# Nanobody substitutions against a Streptomyces carrier domain-containing protein

Target, a carrier domain-containing protein from Streptomyces: MEYLGATVEELRELPPHEFRKAVEALVAQEFRTALYMTEDEELPLDVGFFDLGLTSLRLSDIKQVLETRLQQEIDIAVLFRRPTVGQLIDYLSGE

Starting nanobody, numbered sequentially rather than by an antibody scheme: DVQLQASGGGSVQAGGSLRLSCVASQNLSTFMLLGWYRQVPGSQRERVALILLSFISYAGSVEGRFTISRDNAKNSIYLQMNNLKPEDSAVYYCRAAGSGDYWGQGTQVTVSS

Backbone model:
């Protein structure tokens, strides 16, 4: 099981726009993995999670991984209110 | 256990260039964060540059002059340092982090005016 540990604390000390880019990289990697995409493929940021082909189980797995890596709980209600990758990034980087 | 071997330091006159290398004992793809840090005696170690997955960040004092890169085929992390200044003099450490947090032994960079 991977985690960043003290590295997450270091990332949170970056200027806000750099922290957002770090969050974008972490989130995009998990969604690309779950969607069997390469790093060269453009990840749709404006498409709903289920319209991308994710199941509720797969989305729950992504949530758990992101919580571990960011050392932050993600309220499941957020995934329903903000159902796109772009909206999730906005939510996670606003902290 | 992961070993990081740093090299490429040395003495150079201001305005010069150096390229630091760091060779890892295992595949770089197993790490999420790769970076270069530096430390002057009596000061805290400071971040110079990092790669987190697809994201790259530089300290403001080196942006535009330094470039971090990686070569996965050689398990190597590089720091290209151009237009060096005396204030860049320090011991430079490479770092690789993922399931663990590993540091190289350091390589001295000395920039004289």
């Amino acid at each position: 099981m991977e985690y960043l540990g003290a590295t997450v604390e270091e990332l949170r000390e970056l200027p806000p726009h750099e922290f957002r880019k770090a969050v974008e990289a972490l989130v995009a990697q998990e969604f690309r993995t779950a969607l069997y995409m390469t790093e060269d493929e453009e990840l749709p940021l404006d498409v709903g999670f289920f319209d991308l082909g994710l199941t509720s189980l797969r989305l729950s797995d992504i949530k758990q991984v992101l919580e571990t890596r960011l050392q932050q709980e993600i309220d499941i209600a957020v995934l329903f209110r903000r159902p796109t990758v772009g909206q999730l990034i906005d939510y996670l980087s606003g902290e | 256990d992961v070993q990081l071997q740093a090299s490429g330091g040395g003495s150079v006159q201001a305005g010069g260039s150096l390229r630091l290398s760091c060779v890892a004992s295992q595949n770089l793809s197993t790490f999420m964060l790769l970076g270069w840090y530096r430390q002057v005696p009596g000061s805290q170690r400071e971040r110079v540059a990092l790669i987190l997955l697809s994201f790259i960040s530089y300290a403001g004092s080196v942006e535009g002059r330094f470039t971090i890169s990686r070569d996965n085929a050689k398990n190597s992390i590089y720091l290209q340092m151009n237009n060096l200044k005396p204030e860049d003099s320090a011991v430079y450490y490479c770092r690789a982090a993922g399931s663990g947090d590993y540091w190289g032994q350091g390589t001295q960079v000395t920039v004289s005016s």

All structures and changes in binding described here are predicted, not measured.

## F55→L and A97→R

Is binding better after F55→L and A97→R in the nanobody, or not?

Prediction: Not. It is far worse than for the starting design, which remains the reference.

In CDR2, F55 lies against target L14, E18, K21 and A22, while A97 in CDR3 only grazes target T7. The mutant has no reliable pose. Losing the broad ring or adding a long, charged side chain could each be responsible.

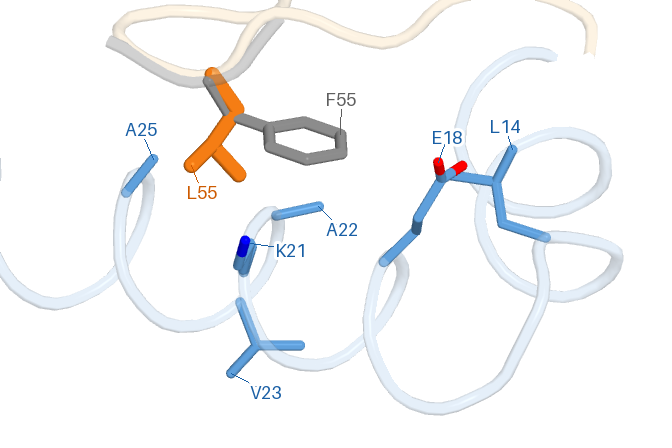
F55→L overlaid on the reference pose near target L14, E18, K21 and A22, with the old side chain gray, the new one orange and target residues blue. In every panel, a dashed line is a polar contact in that particular model; the text counts only contacts that most of the models share.

## A97→L

Is binding to the target enhanced by the A97→L mutant?

Prediction: No, it is greatly diminished.

Leucine adds hydrophobic bulk where alanine brushes target T7, and no dependable pose emerges. That faint original contact does not explain why the substitution fails in this background.

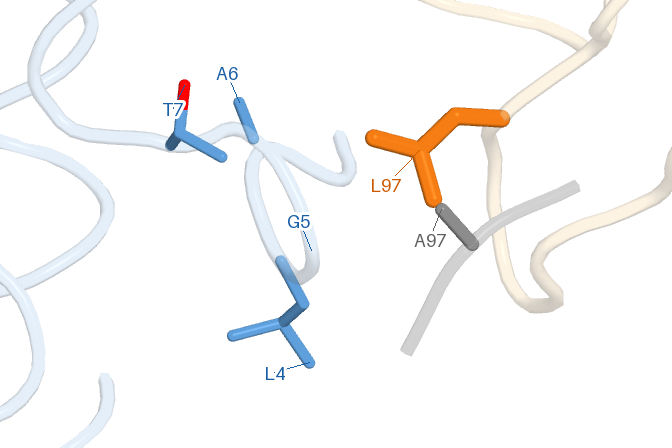
A97→L beside target L4, G5, A6 and T7.

## F55→H and S57→V

Is the mutant with F55→H and S57→V an improvement over the reference?

Prediction: No, it is a step backward.

H55 keeps target K21 and A22 and hydrogen-bonds to E18, but leaves L14. Nearby in CDR2, V57 reaches target L14 but lacks serine's hydrogen bond to E18. Binder L52 also loses target A22 and L26. New salt bridges from binder R47 to target E10 and E13 apparently cannot compensate.

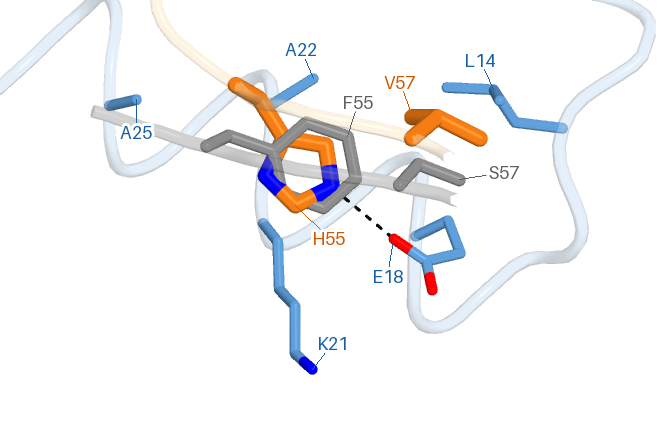
F55→H and S57→V near target L14, E18, K21 and A22.

## F55→D

If you tried F55→D, what outcome for binding would you anticipate?

Prediction: A steep decline.

No convincing pose remains. Aspartate removes the ring covering target L14, A22 and the nonpolar stems of E18 and K21, and would bring negative charge close to E18. This lone substitution suggests that the patch needs a broad hydrophobic cover.

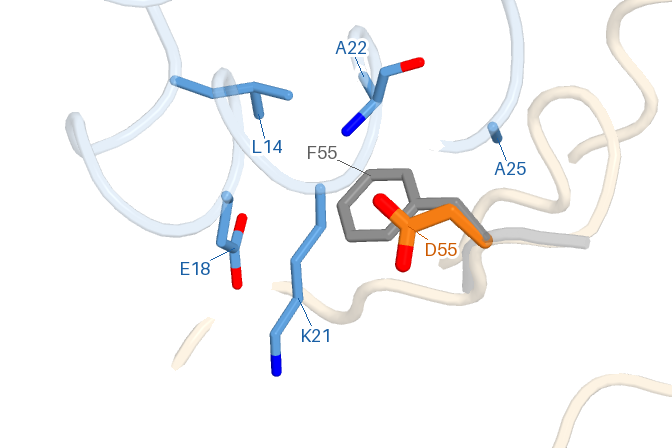
F55→D overlaid on the reference pose near target L14, E18, K21 and A22.

## G98→S

Is binding better after G98→S, or not?

Prediction: Not better; about the same, so G98 stays.

This CDR3 glycine skims target Y3, and serine skims both Y3 and L4. Target L14 meanwhile trades its contact with binder F55 for one with R47. Position 98 seems too peripheral for a small hydroxyl group to matter.

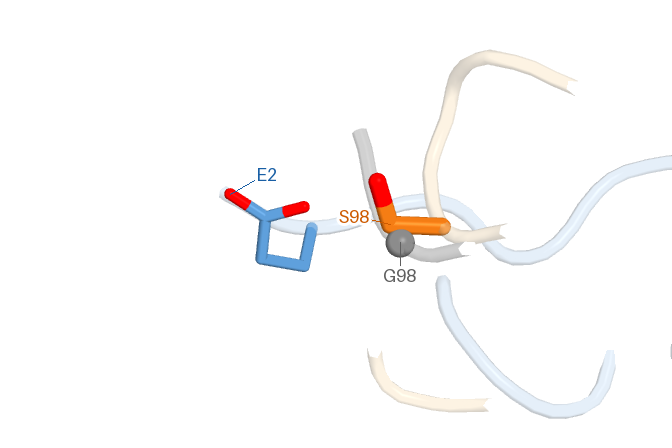
G98→S near target E2.

## L50→D and R95→E

Is binding enhanced by L50→D together with R95→E?

Prediction: No, it is sharply diminished.

In CDR3, R95 forms a salt bridge with target E10, which also accepts a hydrogen bond from framework Y37 and is lightly touched by CDR2's L50. The mutant cannot be placed with confidence. Replacing that salt bridge with acids facing an acid probably causes repulsion, though neither substitution is tested alone.

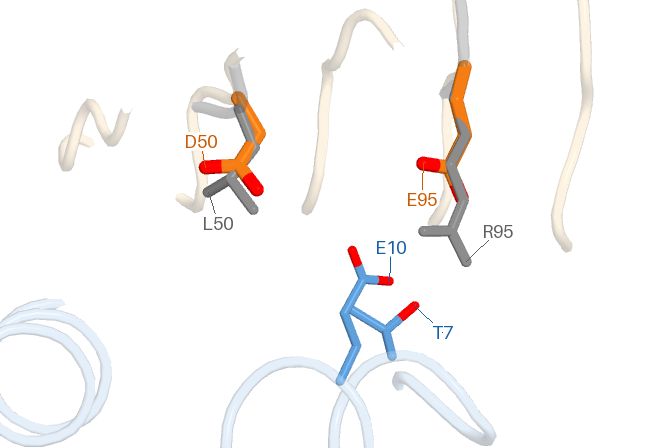
L50→D and R95→E overlaid on the reference pose near target T7 and E10.

## M32→Y

Is the M32→Y mutant an improvement over the reference?

Prediction: No, it is a step backward.

M32 in CDR1 rests against target L4 and R69, whereas tyrosine retains only L4. A flexible methionine may fit between these residues more easily than a rigid ring does.

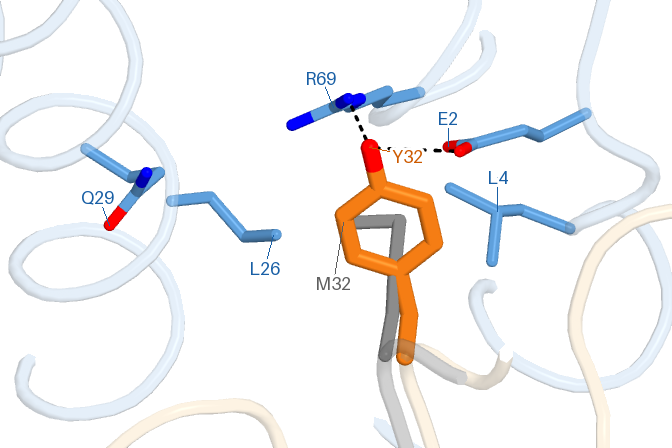
M32→Y near target L4, L26, Q29 and R69.

## S57→N and S99→N

If you tried S57→N with S99→N, what would you anticipate for binding?

Prediction: A large decline.

S57 hydrogen-bonds to target E18, while S99 in CDR3 has no lasting target contact. The mutant yields no trustworthy pose. Asparagine can also donate hydrogen bonds, so the old contacts do not explain a loss this large, and either substitution may contribute.

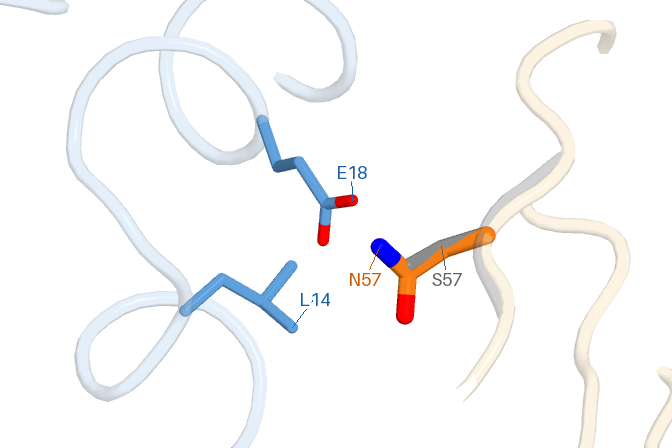
S57→N overlaid on the reference pose near target L14 and E18.

## L53→F and S99→E

Is binding better after L53→F and S99→E, or not?

Prediction: Better, yes. This mutant becomes the reference.

In CDR2, F53 meets the same helical target residues as leucine, A25, L26 and Q29, perhaps covering them more fully with its flat ring. Position 99, previously unengaged, gains a backbone hydrogen bond to target Y3. Because the substitutions arrive together, neither can claim the gain alone.

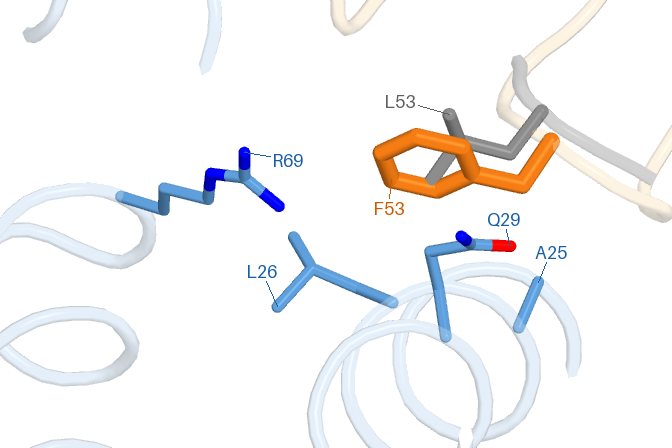
L53→F near target A25, L26, Q29 and R69.

## S57→Y and G98→M

Is binding enhanced by S57→Y together with G98→M?

Prediction: No, it is essentially unaltered, and neither is kept.

Y57 exchanges serine's hydrogen bond to target E18 for packing against L14 and E18, while M98 loses glycine's light touch on target Y3 and L4. The pose shifts: binder L33 and R47 engage target E10, but binder L52 loses target L11 and A22, and F53 loses A25. Gains and losses appear to cancel.

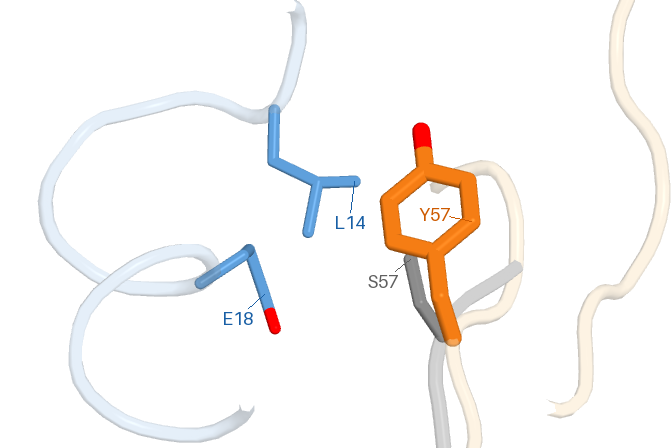
S57→Y near target L14 and E18.

## L50→Y and S57→E

Is the mutant with L50→Y and S57→E an improvement over the reference?

Prediction: No, it is a long step backward.

The model finds no secure pose. Glutamate would put a negative charge where serine hydrogen-bonds to target E18, and tyrosine could crowd target E10, which leucine only brushes. Either might cause the loss.

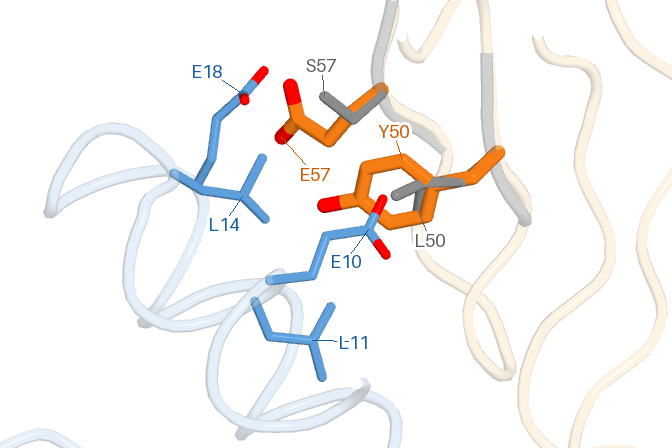
L50→Y and S57→E overlaid on the reference pose near target E10, L11, L14 and E18.

## F53→Y and A97→L

If you tried F53→Y with A97→L, what outcome for binding would you anticipate?

Prediction: An improvement, and both join the reference.

Y53 preserves the packing on target A25, L26 and Q29 and adds a hydrogen bond to R69. L97 settles against target Y3 and T7, where alanine only grazed T7. Binder R95 gains a hydrogen bond to target T7, although binder M32 loses T7 and L52 loses target L11.

A97→L alone does badly in the starting design, so its effect seems to depend on context, here Y53 and E99. Each substitution's share of the gain is unknown.

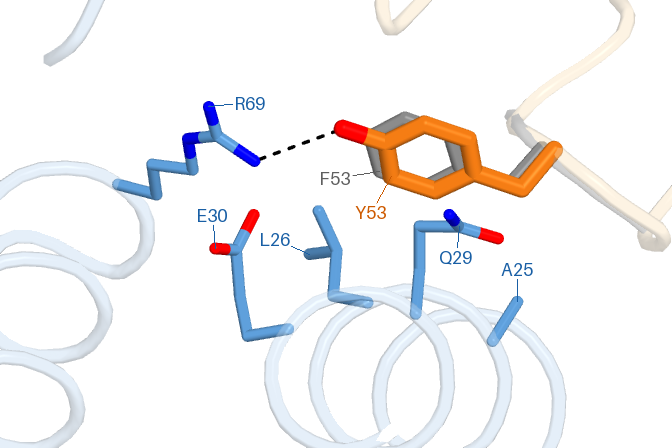
F53→Y near target A25, L26, Q29, E30 and R69.

## Y53→I

Is binding better after Y53→I, or not?

Prediction: Not. It is much worse.

Isoleucine offers neither the ring that lies on target A25, L26 and Q29 nor the hydroxyl for R69, and the pose becomes uncertain. Since leucine is tolerated here in the starting design, isoleucine's branching next to the backbone may also fit poorly.

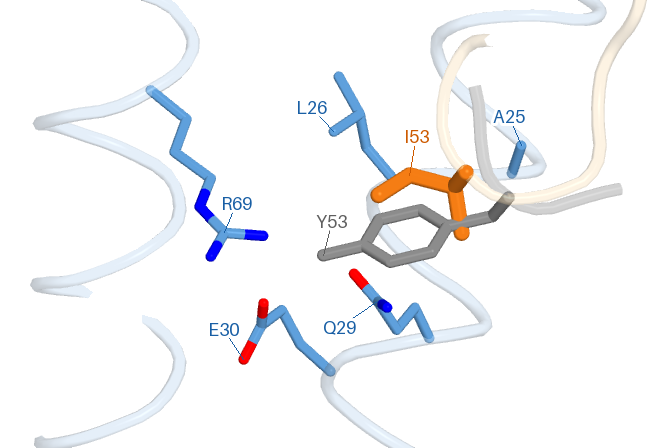
Y53→I near target A25, L26, Q29 and R69.

## Y53→Q

Is binding enhanced by the Y53→Q mutant?

Prediction: No, it is strongly diminished.

Glutamine could in principle hydrogen-bond to target R69, but offers little nonpolar surface for A25 and L26, and no reliable pose results. Together with the other residues tried here, this suggests that well-fitting hydrophobic packing comes first, with the hydrogen bond a bonus.

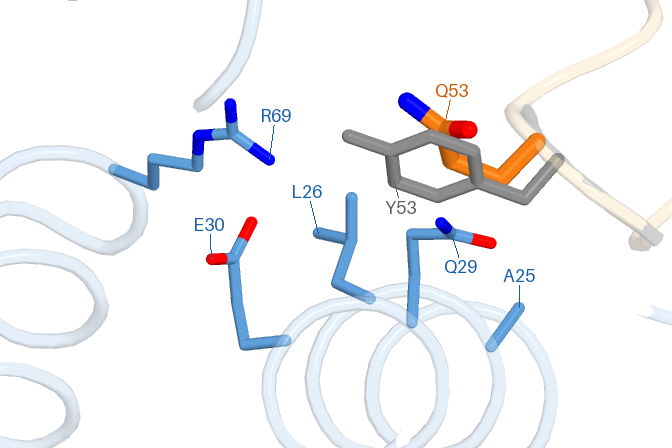
Y53→Q near target A25, L26, Q29 and R69.

## L52→Y

Is the L52→Y mutant an improvement over the reference?

Prediction: Yes, an improvement, and it becomes the reference.

In CDR2, L52 contacts target A22 and L26. Tyrosine keeps A22, gives up L26 and regains L11. With no new hydrogen bond, the benefit probably comes from the larger ring spanning the nonpolar surface between target L11 and A22.

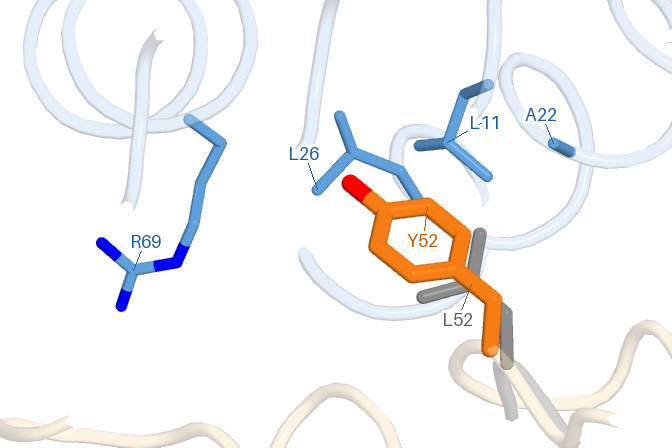
L52→Y near target L11, A22, L26 and R69.

## E99→S

If you tried E99→S, what outcome for binding would you anticipate?

Prediction: Essentially no change, so E99 is retained.

Serine keeps the backbone hydrogen bond to target Y3, which evidently does not require glutamate. This hints that L53→F drives the earlier gain shared with S99→E, although the background is now different.

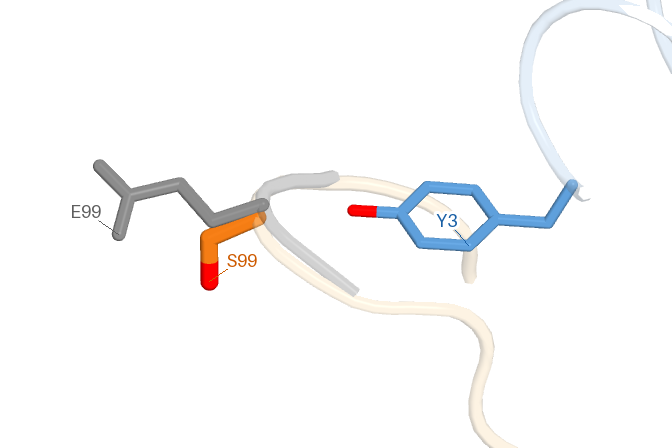
E99→S beside target Y3.

## L33→V

Is binding better after L33→V, or not?

Prediction: Not. It is worse.

At this CDR1 position, both leucine and valine only skim target T7. Elsewhere, binder R95 loses its hydrogen bond to T7, and L97 and E99 let go of target Y3. New packing of binder M32, Y52 and L97 on target T7, L26 and A6, respectively, apparently falls short. L33 may help hold CDR3 in place.

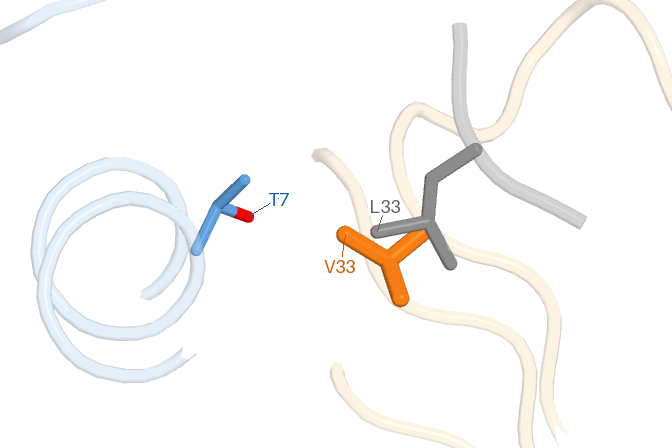
L33→V beside target T7.

## What the target wants from a binder

The best design carries L52→Y, L53→Y, A97→L and S99→E. It is predicted to bind far better than the starting nanobody, with a confidently modelled interface.

Final sequence: DVQLQASGGGSVQAGGSLRLSCVASQNLSTFMLLGWYRQVPGSQRERVALIYYSFISYAGSVEGRFTISRDNAKNSIYLQMNNLKPEDSAVYYCRALGEGDYWGQGTQVTVSS

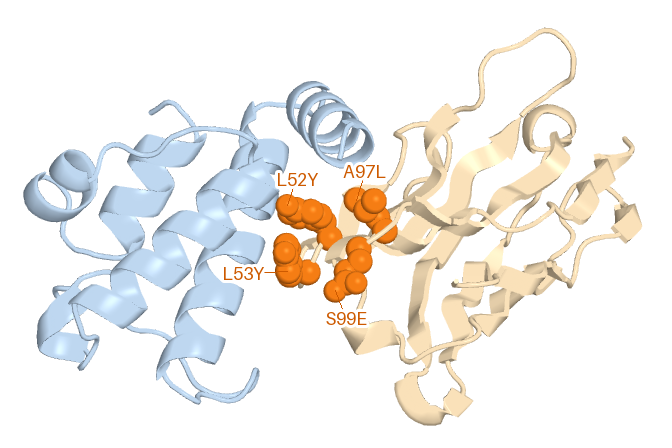
The whole final complex, with the target pale blue, the binder pale orange and side chains that differ from the start as orange spheres.

The predictions favor aromatic CDR2 residues covering a largely helical target surface: Y52 on target L11 and A22, Y53 on A25, L26 and Q29 with a hydrogen bond to R69, and F55 on L14, E18, K21 and A22. They also favor keeping partners for the target's acids, with binder Y37 and positively charged R95 at E10, and binder S57 at E18, though tyrosine at 57 is tolerated alongside G98→M.

Binder L97 suits target Y3 and T7 in the later background, while binder D101 and the backbone of residue 99 also engage Y3. Flexible M32 and the supporting L33 are preferred over the replacements tried, and positions 98 and 99 allow some variation.

The predictions argue against acids facing target E10 or E18, giving up phenylalanine at binder position 55, isoleucine or glutamine at 53, and enlarging residue 97 without regard to the rest of the interface.